Minibinder designs against bacterial ribosomal protein uL18

A phenylalanine on a β-strand of uL18, a protein of the bacterial large ribosomal subunit, lay at the center of the site covered by this 93-residue minibinder. All structures and effects described here were computed by a predictive model, not measured.

Target sequence: MATARDRKRKKIRAKISGTSTRPRLSVFKSNTAIYAQLIDDEKASTLVSASGSDAGKVGQEIAKKAIAKKINKIVFDRGGYIYTGKILALAEGARKAGLKF

Starting binder: SEEPGLEIEFRSPQDLLFFFEILAETSPDFARALAEEGGKKKKKKKKEKKEEYRFLRSMIRQLAEEAEEFLKEDIPEEDREELRAMLRMLRRR

A model of the two together, with the target as the first chain:
């Protein structure tokens, strides 16, 4: 009885899936650019996309396009990228440059 | 504007931390918005720059809120340390 429910729950928790009302934000970072897409996994389609060298500007463009399509909620998917723990080092570098944290 | 805009869901601390890392590494405007939020000084800006900074400030607030929510959960201590460091940058004293 619990076995089928357990497998379904584990499958859901192990995977991020986008819908038309809450698409998946997929990001690819190259040496020179950031590529972002909002994906509806149920229809296997890209709803909006943007790219550029500044992730803040790419994010703004994604947001504008999403809002124009009446999308106000998304879920971020880091995919296979691994967070490397650089934020502590980034904070230390900023302090050495004179920023107060 | 103060409209809700685009809400971003993060499923794990690692997703949130990686998202912040991308912005911090690749967006000079985001880095400047972090410094200005902590400095509390406002400068005259061109109309287009005002809109961009509103977006970035809204994102800074959203990321801080997400980090605070994760810190309420039972998460790995390593992730706690990283989230606290991120919060210090997002909410300068």
């Amino acid at each position: 009885m619990a076995t089928a429910r357990d497998r379904k729950r584990k499958k859901i928790r192990a995977k991020i899936s986008g819908t038309s009302t809450r698409p998946r934000l997929s990001v690819f970072k190259s040496n020179t650019a950031i590529y972002a897409q909002l994906i509806d996994d149920e229809k296997a389609s890209t709803l909006v996309s943007a790219s550029g060298s500044d992730a803040g500007k790419v994010g703004q463009e994604i947001a504008k396009k999403a809002i124009a399509k009446k999308i106000n909620k998304i879920v971020f998917d880091r995919g296979g990228y691994i967070y490397t723990g650089k934020i502590l080092a980034l904070a230390e570098g900023a302090r050495k440059a004179g920023l107060k944290f | 504007s103060e409209e809700p805009g685009l809400e971003i869901e993060f499923r794990s601390p690692q997703d949130l931390l990686f998202f912040f890392e991308i912005l911090a590494e690749t967006s000079p405007d985001f880095a400047r918005a972090l410094a200005e939020e902590g400095g509390k000084k406002k400068k005259k800006k061109k109309k287009e720059k005002k809109e961009e900074y509103r977006f970035l400030r809204s994102m800074i607030r959203q990321l801080a809120e997400e980090a605070e929510e994760f810190l309420k959960e039972d998460i790995p201590e390593e992730d706690r340390e990283e989230l606290r460091a991120m919060l210090r940058m997002l909410r300068r004293r």

That phenylalanine, target Phe76, met both the binder's first helix and its strand, which paired with the target backbone from Asn72 to Phe76. Binder helix 3 lay against the target helix around Gln60, and binder helix 4 reached target Tyr83, Ile87 and Leu88. Every edit was made in the binder, and each mutant was built on and compared with the template, meaning the best design so far.

1. F18R and S27L changed helix 1 and the following loop. Binder Phe18 had rested on target Phe76, Arg78 and Tyr81, while binder Ser27 hydrogen-bonded to target Asp54 and the Gly56 backbone. The result was a large predicted loss. The arginine kept the ring's partners, but the leucine traded the hydrogen bonds for contact with target Ala55. Either the missing bonds or a positive charge beside target Arg78 could have been responsible.

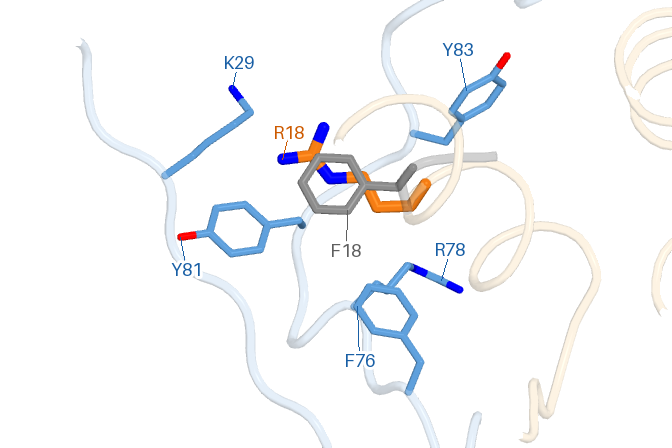
F18R beside target Phe76, Arg78 and Tyr81, with the old side chain gray, the new one orange and target residues blue. In every panel, a dashed line is a polar contact in that particular model; only those that persist from model to model count as bonds in the text.

2. F10Y altered a loop residue touching target Phe76, and E82D shortened a helix 4 glutamate that hydrogen-bonded to target Tyr83 and the Ile87 backbone. The calculation strongly disfavored the pair. The binder adopted a different pose, with the tyrosine on target Tyr81 and Ile82 and the aspartate paired with target Arg5. Both edits were chemically conservative, and neither could be blamed alone.

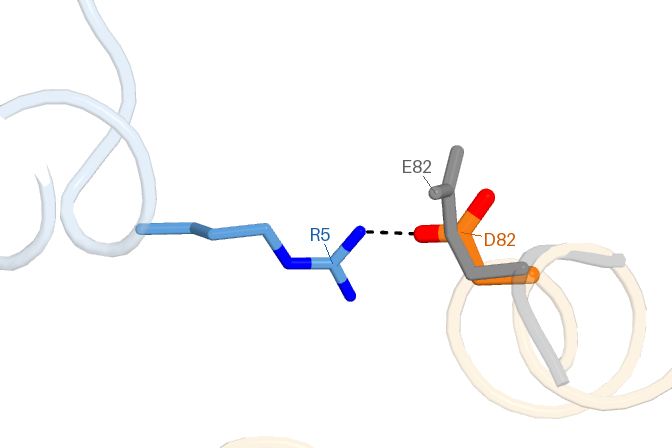
E82D near target Arg5, with the old binder laid onto the mutant's pose.

3. F18V and F19Y replaced neighboring helix 1 rings that both touched target Phe76, the first also reaching Arg78 and Tyr81. This mutant underperformed by a wide margin in silico. It docked differently, placing the valine on target Arg5 and Arg9 and the tyrosine on target Val27, Phe28 and Tyr81. The added hydroxyl may have suited the original nonpolar contact poorly.

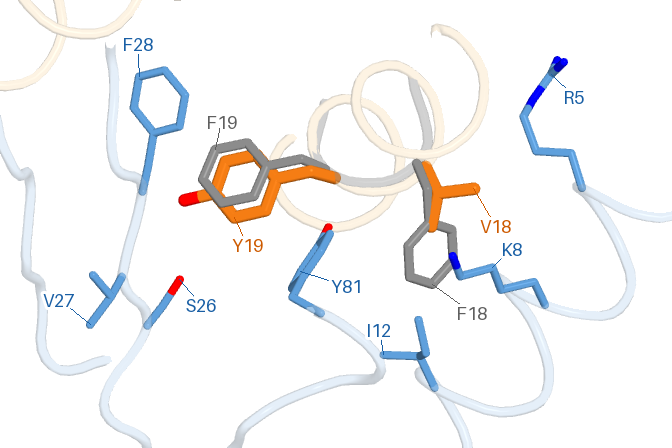
F18V and F19Y among target Arg5, Val27, Phe28 and Tyr81, with the old binder laid onto the mutant's pose.

4. E9N changed a strand residue that formed a salt bridge with target Arg22 and backbone hydrogen bonds with target Ile74 and Phe76; F18M replaced the ring beside target Arg78. A large predicted loss followed, and the binder could not be placed reliably. Asparagine lacks the charge for that salt bridge and tends to fit strands poorly, a plausible but unisolated cause.

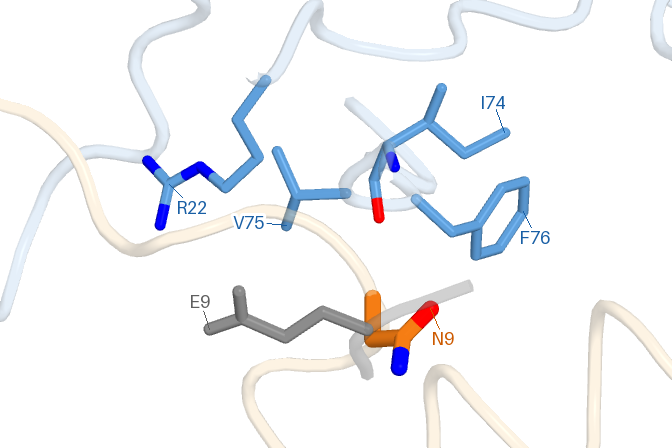
E9N near target Arg22, Ile74 and Phe76, with the mutant laid onto the template's pose.

5. In helix 1, F19V shrank a side chain on target Phe76, and I22M lengthened one that only grazed target Val27, Ile34 and Ala55. Together they were predicted to be neutral. Valine still reached target Phe76 and methionine settled against the residues isoleucine had grazed, while binder Met86 left target Ile87. A ring at binder position 19 seemed dispensable, although the methionine may have compensated.

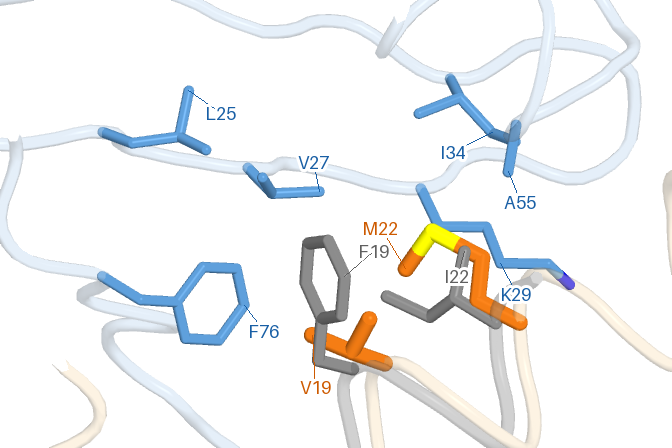
I22M and F19V with target Val27, Ile34, Ala55 and Phe76.

6. F18L replaced the ring lying on target Phe76, Arg78 and Tyr81, while E52P replaced a helix 3 glutamate salt-bridged to target Lys57. The calculation showed essentially no change. Leucine kept the ring's contacts and added target Tyr83, whereas proline merely brushed target Gln60. Binder Thr26 gained a backbone hydrogen bond to target Ala55, possibly offsetting the lost salt bridge.

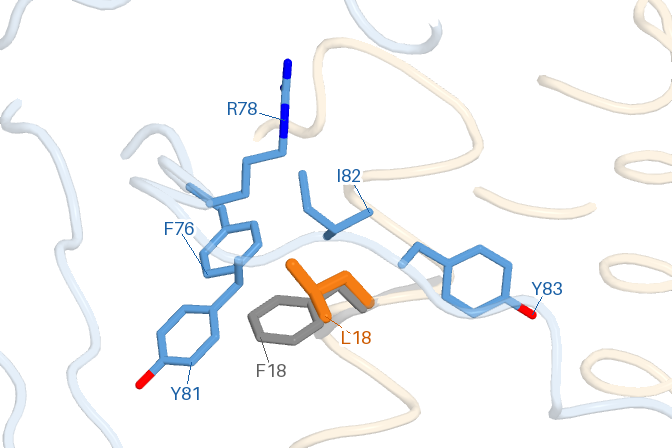
F18L with target Phe76, Arg78, Tyr81 and Tyr83.

7. I22L and T26G changed helix 1 residues in light contact with the target surface around Ile34 and Ala55. The mutant matched the template in silico. Leucine lay against target Lys29 and Ile34, and glycine made a backbone hydrogen bond to target Ala55. Losses elsewhere, including the salt bridge from binder Asp29 to target Lys57, may have canceled these additions.

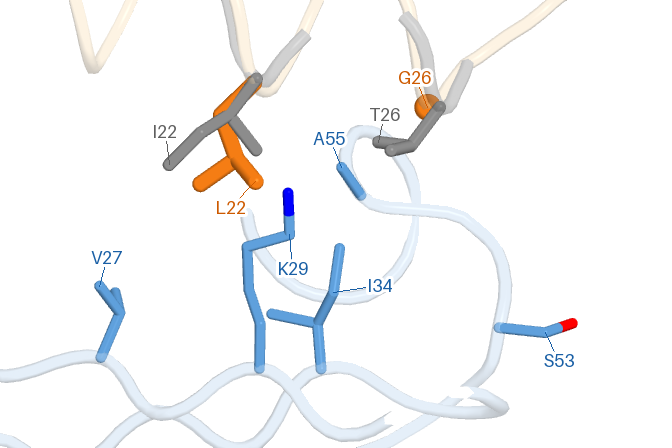
T26G and I22L near target Lys29, Ile34 and Ala55.

8. E7G and E9P replaced strand glutamates whose backbones paired with target Asn72, Ile74 and Phe76; binder Glu9 also bridged to target Arg22. They were predicted to be strongly deleterious, and no dependable binding mode emerged. Glycine makes a strand more flexible, and proline lacks the amide hydrogen used in pairing, so disruption of the shared sheet was the likely cause.

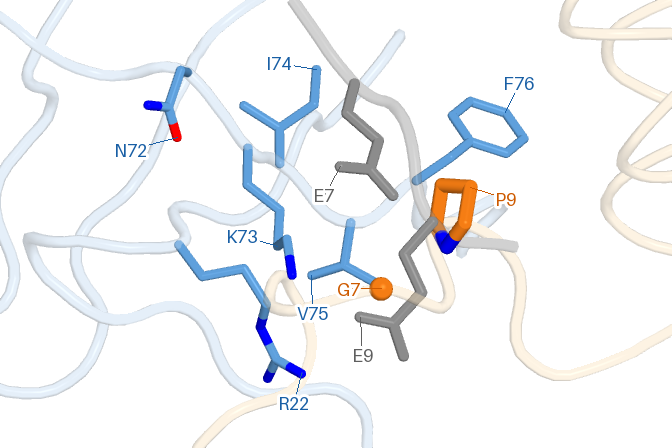
E9P and E7G along target Asn72 to Phe76 and near Arg22, with the mutant laid onto the template's pose.

9. F20V reduced a helix 1 ring on target Ile87, and E82N changed the glutamate hydrogen-bonded to target Tyr83 and the Ile87 backbone. Neither gain nor loss was predicted. Valine made no lasting contact, and asparagine kept only the packing against target Tyr83. New hydrogen bonds from binder Glu21 to the target backbone at Thr84 and Lys86 perhaps made up the difference.

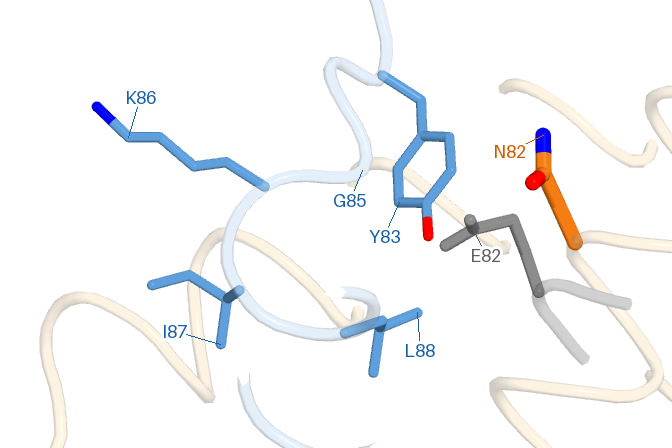
E82N beside target Tyr83, Ile87 and Leu88.

10. S12W enlarged a loop residue that skimmed target Arg78, and M89Y replaced a helix 4 methionine nestled against target Leu90, Ala91 and Phe101. The calculation disfavored this mutant. Tryptophan reached target Lys11, but tyrosine found no stable partner. A flexible methionine probably fitted that nonpolar patch better than a rigid, polar-tipped ring, though the tryptophan may also have contributed.

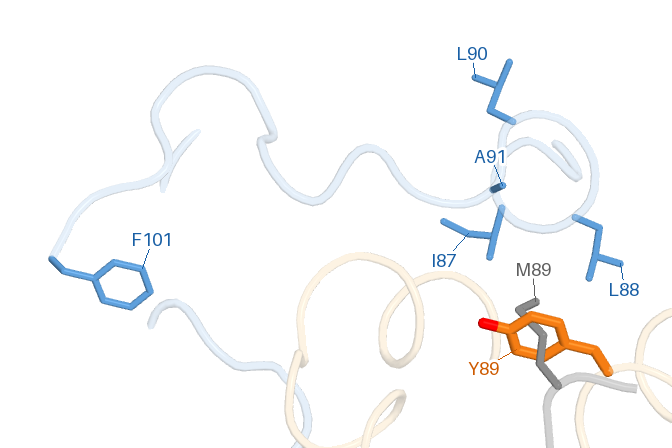
M89Y near target Leu90, Ala91 and Phe101.

11. G5A altered a loop residue at the fringe of target Asn72, and R88H replaced a helix 4 arginine close to the like-charged target Arg95. The predicted effect was neutral. Alanine remained peripheral, and histidine leaned on target Phe101. Easing the apparent charge repulsion seemed to count for little.

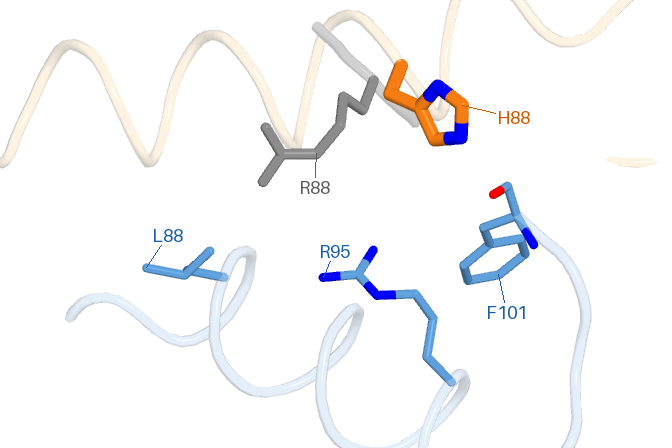
R88H with target Leu88, Arg95 and Phe101.

12. E3G changed a loop residue with no persistent target contact, and F18A removed the ring on target Phe76, Arg78 and Tyr81. This gave a predicted gain, and both edits entered the template. Alanine still touched target Arg78 and Tyr81, binder Glu21 gained hydrogen bonds to target Tyr81 and the Thr84 backbone, and binder Phe20 moved from target Ile87 to Leu88. The smaller side chain may have let helix 1 settle against the target loop, although its effect was not separated from that of E3G.

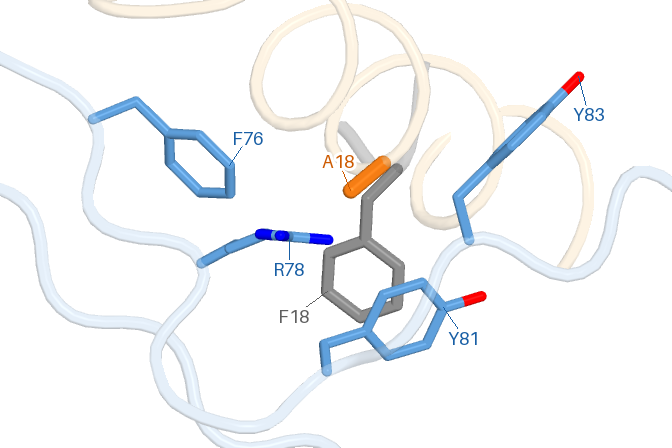
F18A with target Phe76, Arg78, Tyr81 and Tyr83.

13. Q14G and I22L both fell in helix 1, where the glutamine grazed target Arg78 and Tyr83 and the isoleucine now rested on target Tyr81. The mutant underperformed the template in silico. Glycine stayed marginal, leucine shifted to target Val27, and binder Glu21 lost its hydrogen bond to the target Gly85 backbone. Since I22L had been tolerated in mutant 7, the cost may have come from glycine loosening the helix or from giving up the newly acquired contact with target Tyr81.

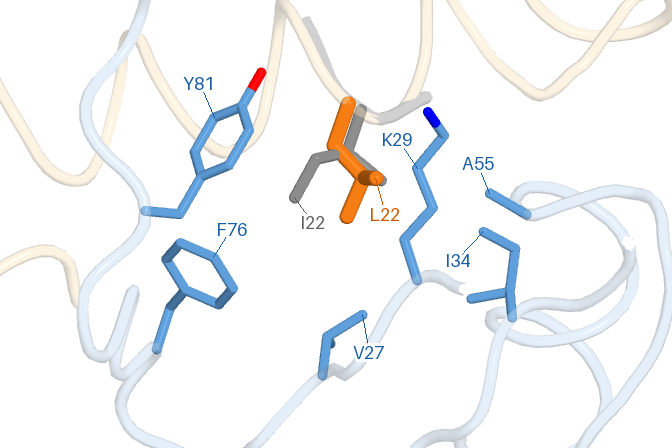
I22L among target Val27, Lys29, Ile34 and Tyr81.

14. F19Q replaced the ring on target Phe76, and E82K reversed the charge of the residue hydrogen-bonded to target Tyr83. The predicted loss was large, with no trustworthy placement of the binder. A polar amide at a nonpolar contact could explain it, as could extra positive charge facing a basic target.

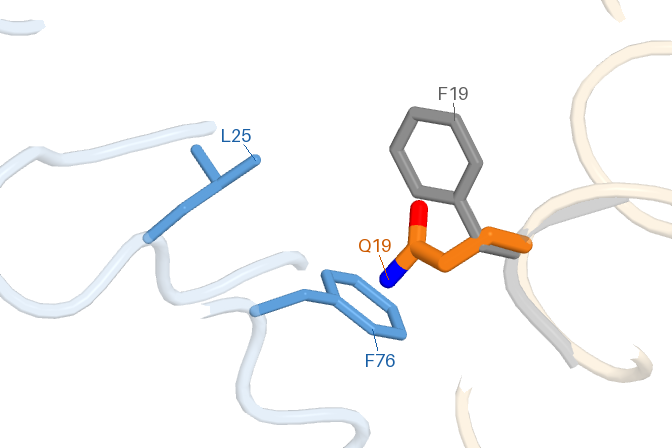
F19Q near target Leu25 and Phe76, with the mutant laid onto the template's pose.

15. F19Y added a hydroxyl to the same ring on target Phe76, while R88Y replaced an arginine that now formed a salt bridge with target Glu92. The combination was predicted to be deleterious. Binder Tyr19 stayed on target Phe76, but binder Tyr88 scarcely reached target Phe101, and binder Glu21 lost hydrogen bonds to the target backbone at Gly85 and Lys86. The hydroxyl may have nudged helix 1, or the missing salt bridge may have mattered.

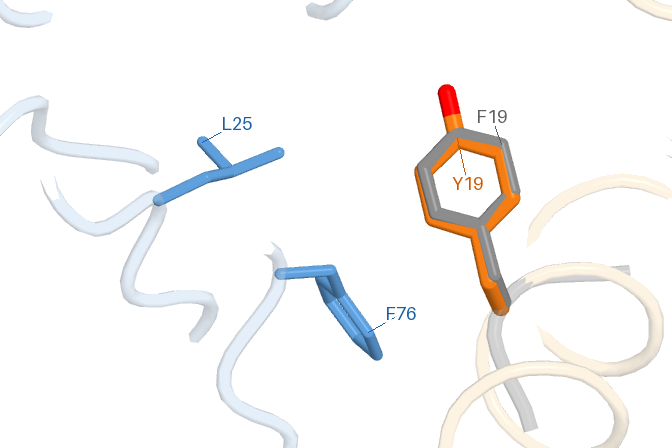
F19Y beside target Leu25 and Phe76.

16. R32Y changed a helix 2 residue without a regular target partner, and E52L replaced the helix 3 glutamate that bridged to target Lys57 and touched Gln60. The calculation favored this mutant, which became the template. Tyrosine stayed off the interface, while leucine packed against target Lys57 and Gln60. Binder Leu56 also gained target Gly56, and binder Ala85 gained target Leu88 and Glu92. Covering the nonpolar stems of long polar side chains may have been worth more than an exposed salt bridge, though an indirect effect of R32Y remained possible.

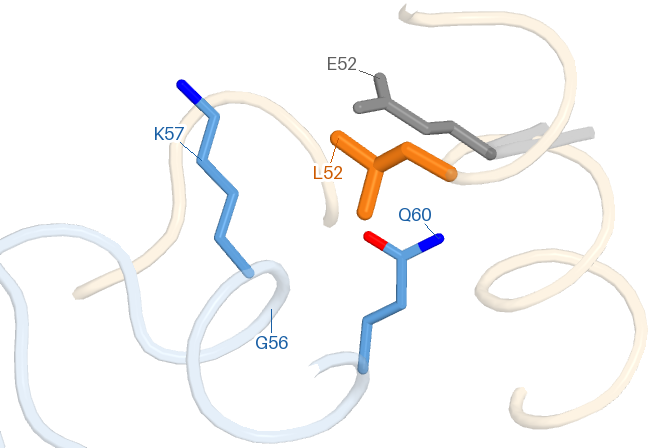
E52L with target Gly56, Lys57 and Gln60.

17. L6I reshaped a loop leucine lodged among target Ala63, Ala66 and Ile71 to Ile74, and R92G removed an arginine that touched target Phe101 and hydrogen-bonded to its backbone. The pair was predicted to be neutral, so the template stood. Isoleucine occupied much the same patch, glycine lost hold of the target, and binder Met89 picked up target Ile87. The terminal contact appeared expendable.

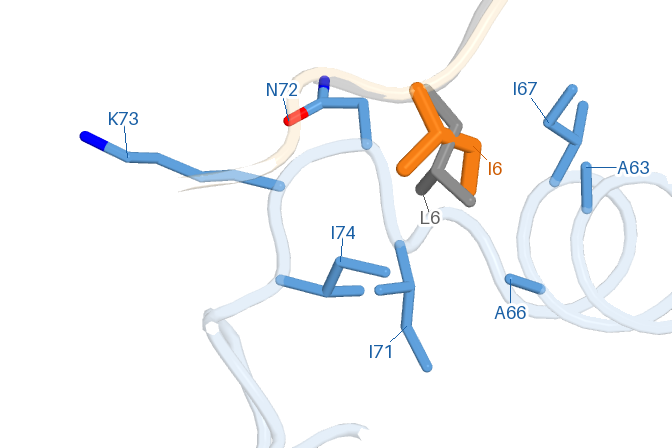
L6I among target Ala63, Ile67, Asn72 and Ile74.

18. Q14A trimmed the glutamine in glancing contact with target Arg78 and Tyr83, and A85I enlarged a helix 4 alanine on target Leu88 and Glu92. The mutant came out level in silico and was not carried forward. The new alanine only brushed target Arg78, and isoleucine kept the existing partners, suggesting that its extra bulk reached no useful new surface.

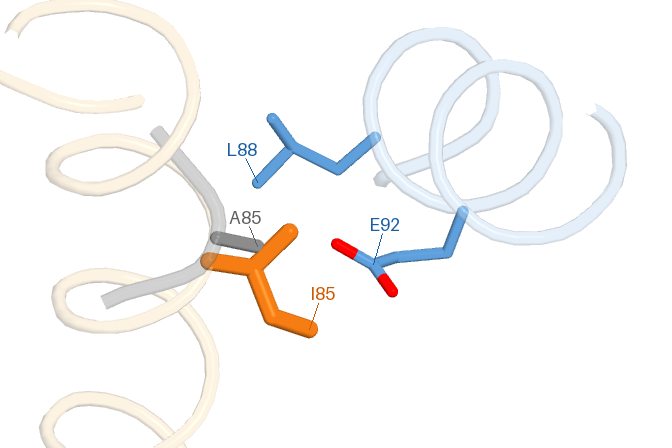
A85I against target Leu88 and Glu92.

The best design overall was mutant 16, carrying E3G, F18A, R32Y and E52L. It outperformed the starting binder in silico, and its interface was predicted with confidence.

Final binder: SEGPGLEIEFRSPQDLLAFFEILAETSPDFAYALAEEGGKKKKKKKKEKKELYRFLRSMIRQLAEEAEEFLKEDIPEEDREELRAMLRMLRRR

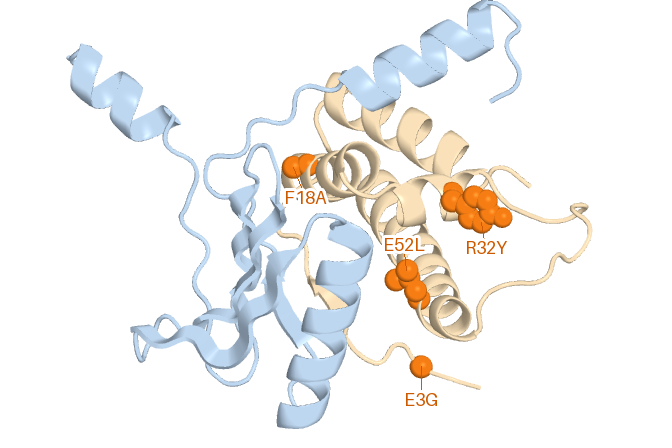
The final complex, with the target pale blue, the binder pale orange and the side chains that differ from the start as orange spheres.

The predictions favored a binder that extended the target's sheet, with binder Glu7 and Glu9 pairing along target Asn72 to Phe76 and the latter glutamate also meeting target Arg22. Nonpolar binder side chains flanked this strand: leucine or isoleucine at position 6, and Phe10 and Phe19 against target Phe76, with valine tolerated at 19. Along binder helix 1, the preferred arrangement had alanine at 18 and Glu21 hydrogen-bonding to the target stretch from Tyr81 to Lys86. Farther out, it had a small hydrogen-bonding residue at binder position 27 for target Asp54, leucine at 52 across target Lys57 and Gln60, and flexible, nonpolar methionine at 89 near target Ala91.

Because edits came in pairs, each of these preferences is an inference. On the same footing, the calculations argued against glycine or proline in the binder strand, giving up the acid at position 9, polar groups at 19, positive charge at 18 or 82, and tyrosine at 10 or 89.